# Nanobody substitutions against a putative 3-methyladenine DNA glycosylase

The starting design is a nanobody modelled against a putative 3-methyladenine DNA glycosylase from Pseudobdellovibrionaceae. All structures and binding effects here are computed, not measured.

Target: MGRVLPMSFYRRRTVQVAQELLGHVLIHELRPGHCVAGRIVETEAYLGNEDPACHSYNNRRTERTEVMYRAGGFSYVYFIYGMYFCFNVVTEKKDKAEAVLIRALEPLEGIDKMKKLRRTQNEKILCAGPGRLCQALGIDRGLNGLPLHQPPLWIEEGIAAPQIVAGERIGIAQPEARSWPLRFCLKDSPYVSRRVWGPA

Starting nanobody: QVQLVEYGGGSVQAGGYLRLSCVASGSTFSIDIMGWYRQAPGKERELVASIFSAGATYYADSVKGRFTISRDNAKNTVYLQMNSLKPEDTAVYYCAAGDGSSISPDYWGQGTQVTVSS

Numbering is sequential along each chain, rather than by an antibody scheme. The binder surrounds target W180 with I33, Y37, S50 and P105, while its CDR2 lies along target residues I164 to E168. Below, substituted residues are always the binder's, and the partners they contact are the target's.

## 1. Candidate A54→P/S104→R

A54 in CDR2 grazes Q19, and S104 in CDR3 makes a backbone hydrogen bond to W180. Introduced into the binder, A54→P/S104→R gives a greatly improved predicted affinity, and both are carried forward.

P54 rests against Q19, while R104 only brushes E50 and W180. Binder D32 gains a salt bridge with target R13, and binder F52 and Y59 reach target P181 and P199. A broader fit may explain the gain, but neither substitution is isolated.

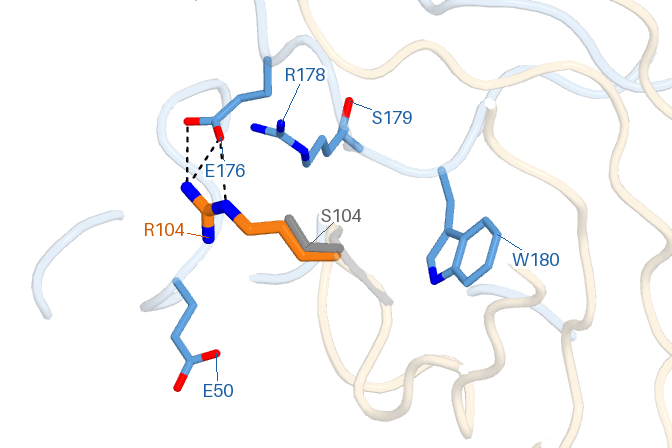
S104→R near target E50, E176 and W180, with the old side chain gray, the new one orange and target residues blue. These views use one predicted model apiece and draw its polar contacts as dashes; the text counts only contacts that most of the models share.

## 2. Candidate F52→L/R104→S

F52 in CDR2 contacts V15, Q19, A166, P181 and F184, whereas R104 touches the target only lightly. Summary for the pair: a large predicted setback.

No reliable binding arrangement emerges. Since the starting design accommodates S104, suspicion falls on leucine, which may be too small for this mostly nonpolar patch.

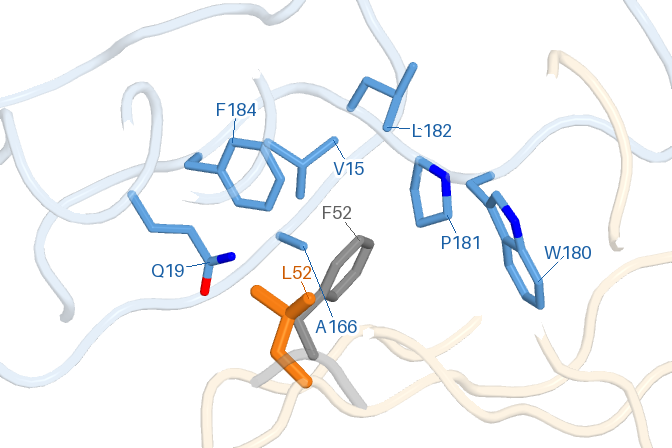
F52→L laid onto the earlier pose, near target V15, P181 and F184.

## 3. Candidate I33→V/P54→N

I33 in CDR1 lies against W180, and P54 against Q19. With the best design so far as the baseline, these substitutions sharply lower predicted affinity.

The binder's placement becomes uncertain. Valine shortens a nonpolar contact and asparagine removes proline's rigidity, so either could contribute.

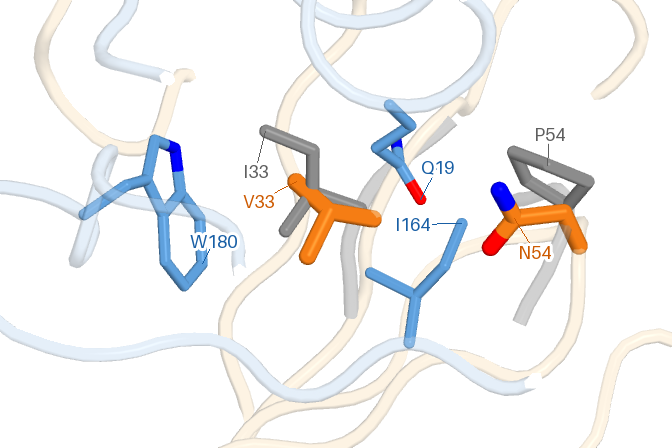
I33→V/P54→N laid onto the earlier pose, with target Q19, I164 and W180.

## 4. Candidate Y58→H/G98→W

Y58 in CDR2 covers A166, G167 and P181, while G98 in CDR3 just reaches W180. Together, the substitutions leave predicted affinity severely compromised.

The complex has no dependable model. Histidine offers less surface than tyrosine, and tryptophan may crowd the space beside target W180.

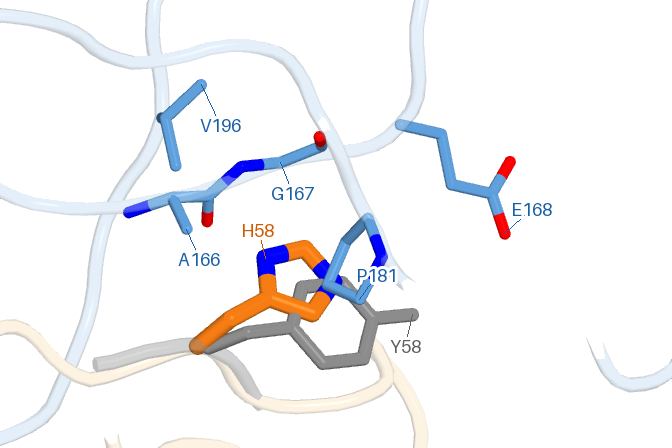
Y58→H laid onto the earlier pose, near target A166, G167, E168 and P181.

## 5. Candidate I33→T

This candidate changes only I33, a neighbour of target W180. The predicted result is a major setback.

Its position on the target is unresolved. Threonine keeps isoleucine's branching but is shorter and polar, probably a poor match for the indole ring.

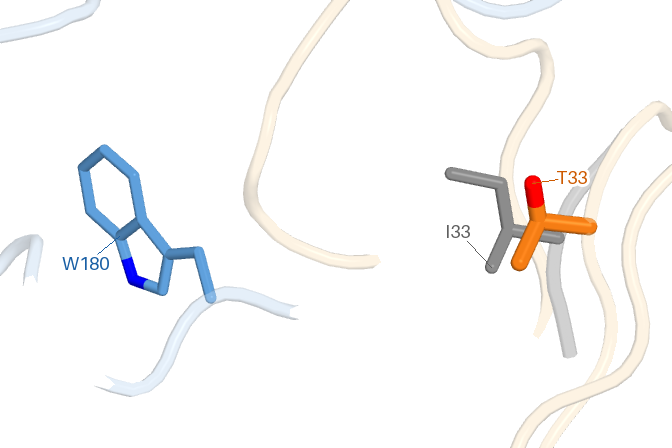
I33→T beside target W180.

## 6. Candidate S30→F/G100→L

S30 in CDR1 hydrogen-bonds to R13 through backbone, and G100 in CDR3 skims V15 and L47. Against the best design so far, the pair lowers predicted affinity considerably.

L100 meets V15, but F30 keeps only marginal contact with R13. The added nonpolar contact may not repay the lost hydrogen bond or glycine's flexibility.

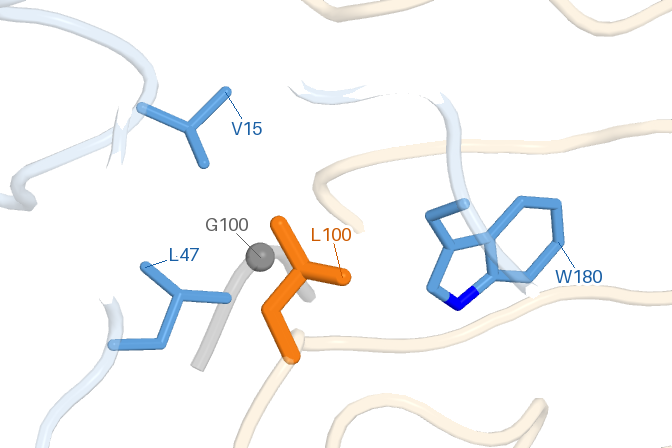
G100→L with target V15, L47 and W180.

## 7. Candidate P105→Y

P105 in CDR3 sits against W180. With tyrosine in its place, predicted affinity is heavily compromised.

No trustworthy pose is found. Proline probably supplies both a compact contact and a backbone constraint that tyrosine cannot reproduce.

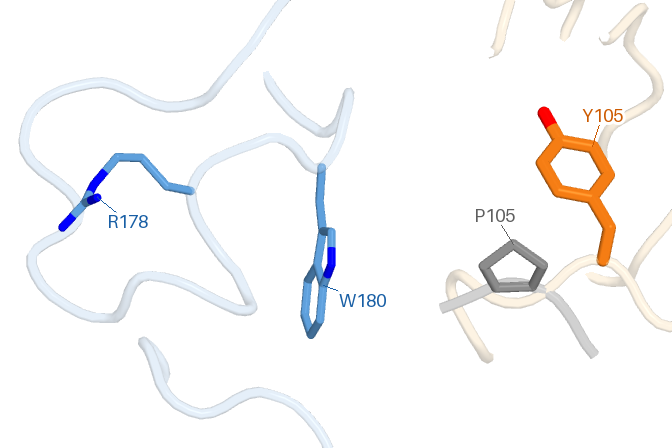
P105→Y near target R178 and W180.

## 8. Candidate S102→G/R104→L

In CDR3, S102 and R104 both brush E50 and W180, and S102 also grazes L47. In summary, the change is a large predicted setback.

The binding mode is again uncertain. Glycine may loosen the loop, and leucine removes a positive charge near acidic target residues; their effects are not separated.

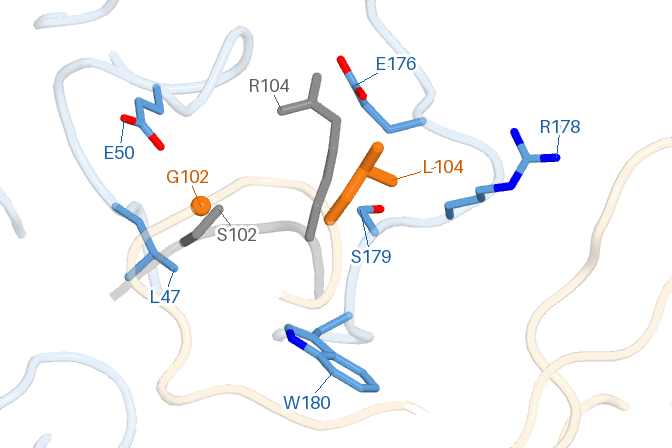
S102→G/R104→L laid onto the earlier pose, near target E50, E176 and W180.

## 9. Candidate I33→V

Here valine replaces I33, which contacts W180, with no accompanying substitution. Relative to the best design so far, it lowers predicted affinity steeply.

The model gives no secure placement, so this substitution alone could account for candidate 3. Since both valine and threonine fare badly, isoleucine's extra reach appears to matter beyond its hydrophobicity.

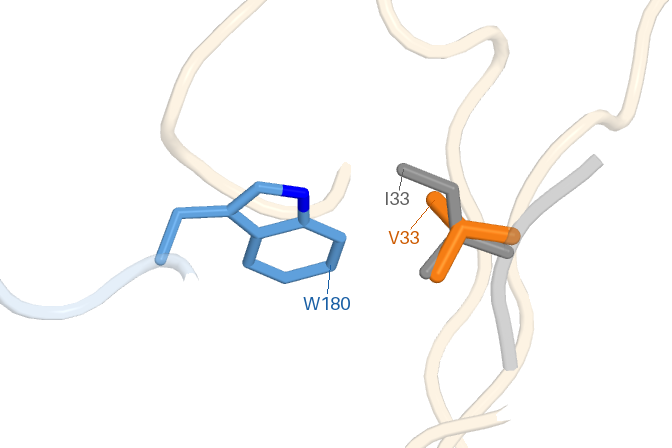
I33→V beside target W180.

## 10. Candidate F29→S/P54→T

F29 in CDR1 has no persistent target contact, while P54 rests on Q19. The pair gives an improved predicted affinity and joins the best design so far.

T54 keeps the Q19 contact and adds a hydrogen bond; S29 makes no steady contact. Binder Y58 regains a hydrogen bond to target E168, although binder S30 and D32 lose their bonds to target R13. A hydroxyl plausibly suits the glutamine amide, but an indirect contribution from S29 remains possible.

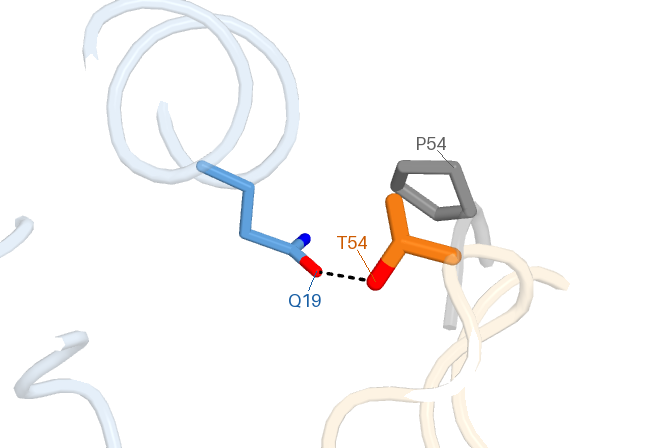
P54→T beside target Q19.

## 11. Candidate Y59→I/I103→A

Y59 in CDR2 contacts W197 and P199. I103 in CDR3 contacts L47, D51 and L182 and shares a backbone hydrogen bond with W180. Summary for this pair: a substantial predicted setback.

I59 has no lasting partner, and A103 touches only W180, without the hydrogen bond. Binder I33 also loses target W180, and binder Y37 loses target R178, suggesting that the smaller side chains unsettle the wider interface.

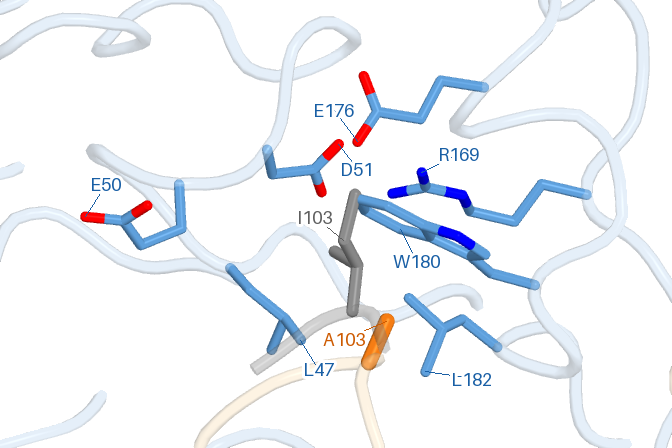
I103→A among target L47, D51, W180 and L182.

## 12. Candidate F52→L/Y58→H

F52 spans the patch around V15 and F184, while Y58 lies along A166 to E168 and hydrogen-bonds to E168. Compared with the best design so far, the substitutions greatly lower predicted affinity.

No convincing complex results. Both appear in earlier unfavorable pairs, consistent with a need for large aromatic rings, though neither is tested alone.

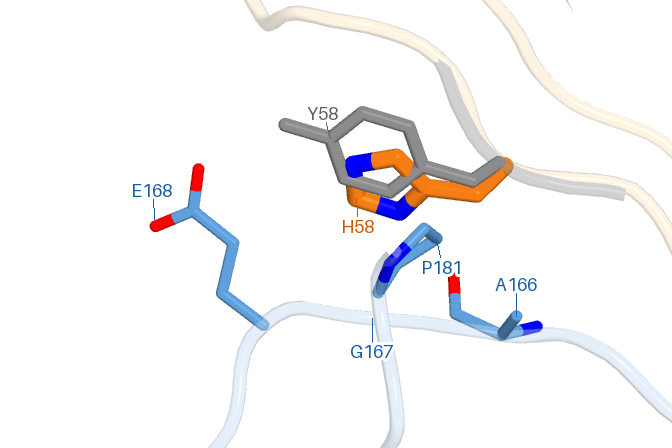
Y58→H laid onto the earlier pose, near target A166, E168 and P181.

## 13. Candidate D32→Q

D32 in CDR1 now makes only glancing contact with V15 and Q19. Introducing glutamine improves predicted affinity, and the substitution is retained.

Q32 merely brushes Q16, so the contacts do not explain the gain. Removing a charge that no longer has a salt-bridge partner may help.

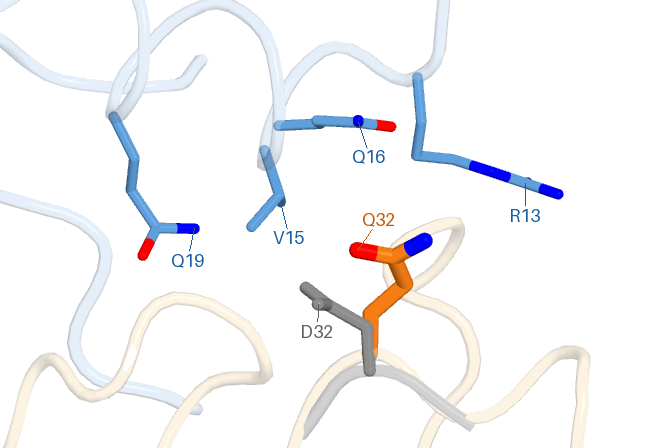
D32→Q near target R13, V15, Q16 and Q19.

## 14. Candidate F52→D/R104→D

F52 occupies its largely nonpolar patch, and R104 now forms a salt bridge with E176 and a backbone hydrogen bond to W180. The predicted outcome is a severe setback.

The pose cannot be assigned reliably. Aspartate would likely be costly to bury at position 52 and be repelled by E176 at position 104.

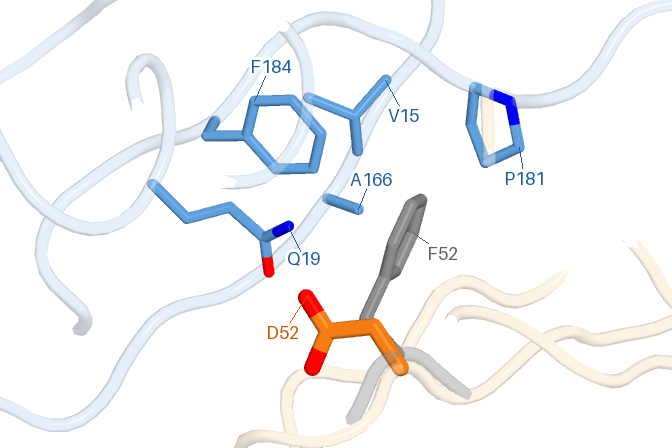
F52→D laid onto the earlier pose, near target V15, P181 and F184.

## 15. Candidate G35→D/I103→T

G35 in CDR1 grazes W180, while I103 contacts L47 and D51 and bonds to the W180 backbone. Against the best design so far, the pair lowers predicted affinity.

D35 contacts and hydrogen-bonds to W180. T103 keeps its backbone bond and D51 contact but loses L47, and binder Y37 separates from target R178 and W180. The new polar contact apparently does not offset these losses.

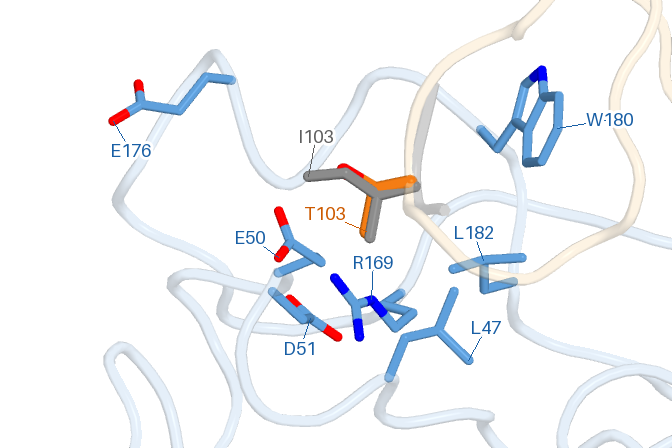
I103→T among target L47, D51 and W180.

## What the predictions favor

The best design overall is candidate 13, which carries F29→S/D32→Q/A54→T/S104→R. Its interface is modelled with confidence, and its predicted binding is far better than the start's.

Final nanobody: QVQLVEYGGGSVQAGGYLRLSCVASGSTSSIQIMGWYRQAPGKERELVASIFSTGATYYADSVKGRFTISRDNAKNTVYLQMNSLKPEDTAVYYCAAGDGSSIRPDYWGQGTQVTVSS

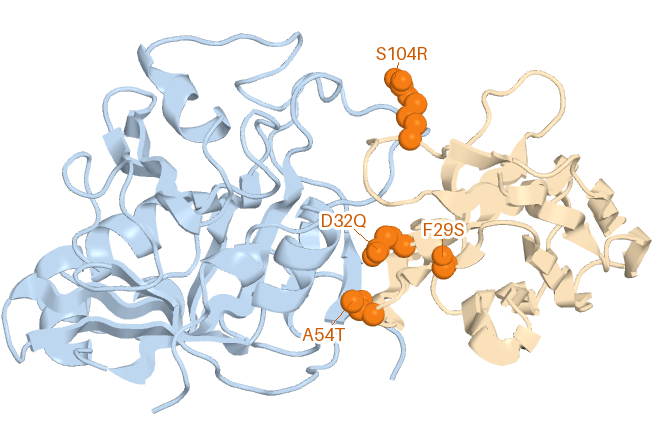
The final complex, with the target pale blue, the binder pale orange and side chains that differ from the start as orange spheres.

The predictions favor a close fit around target W180, with single substitutions most clearly supporting binder I33 and P105. Paired substitutions suggest keeping aromatic residues at binder positions 52, 58 and 59 and a sizeable nonpolar side chain at 103. Backbone hydrogen bonds join binder T57 to target A166 and binder I103 to target W180.

Around this core, the favored binder has threonine at 54 for target Q19, arginine at 104 for target E176, and neutral glutamine at 32. The changes to avoid are shortening I33 or replacing P105 with a bulky ring and, less certainly, shrinking the aromatic residues, enlarging G98 or G100, or placing acidic groups at 35, 52 or 104.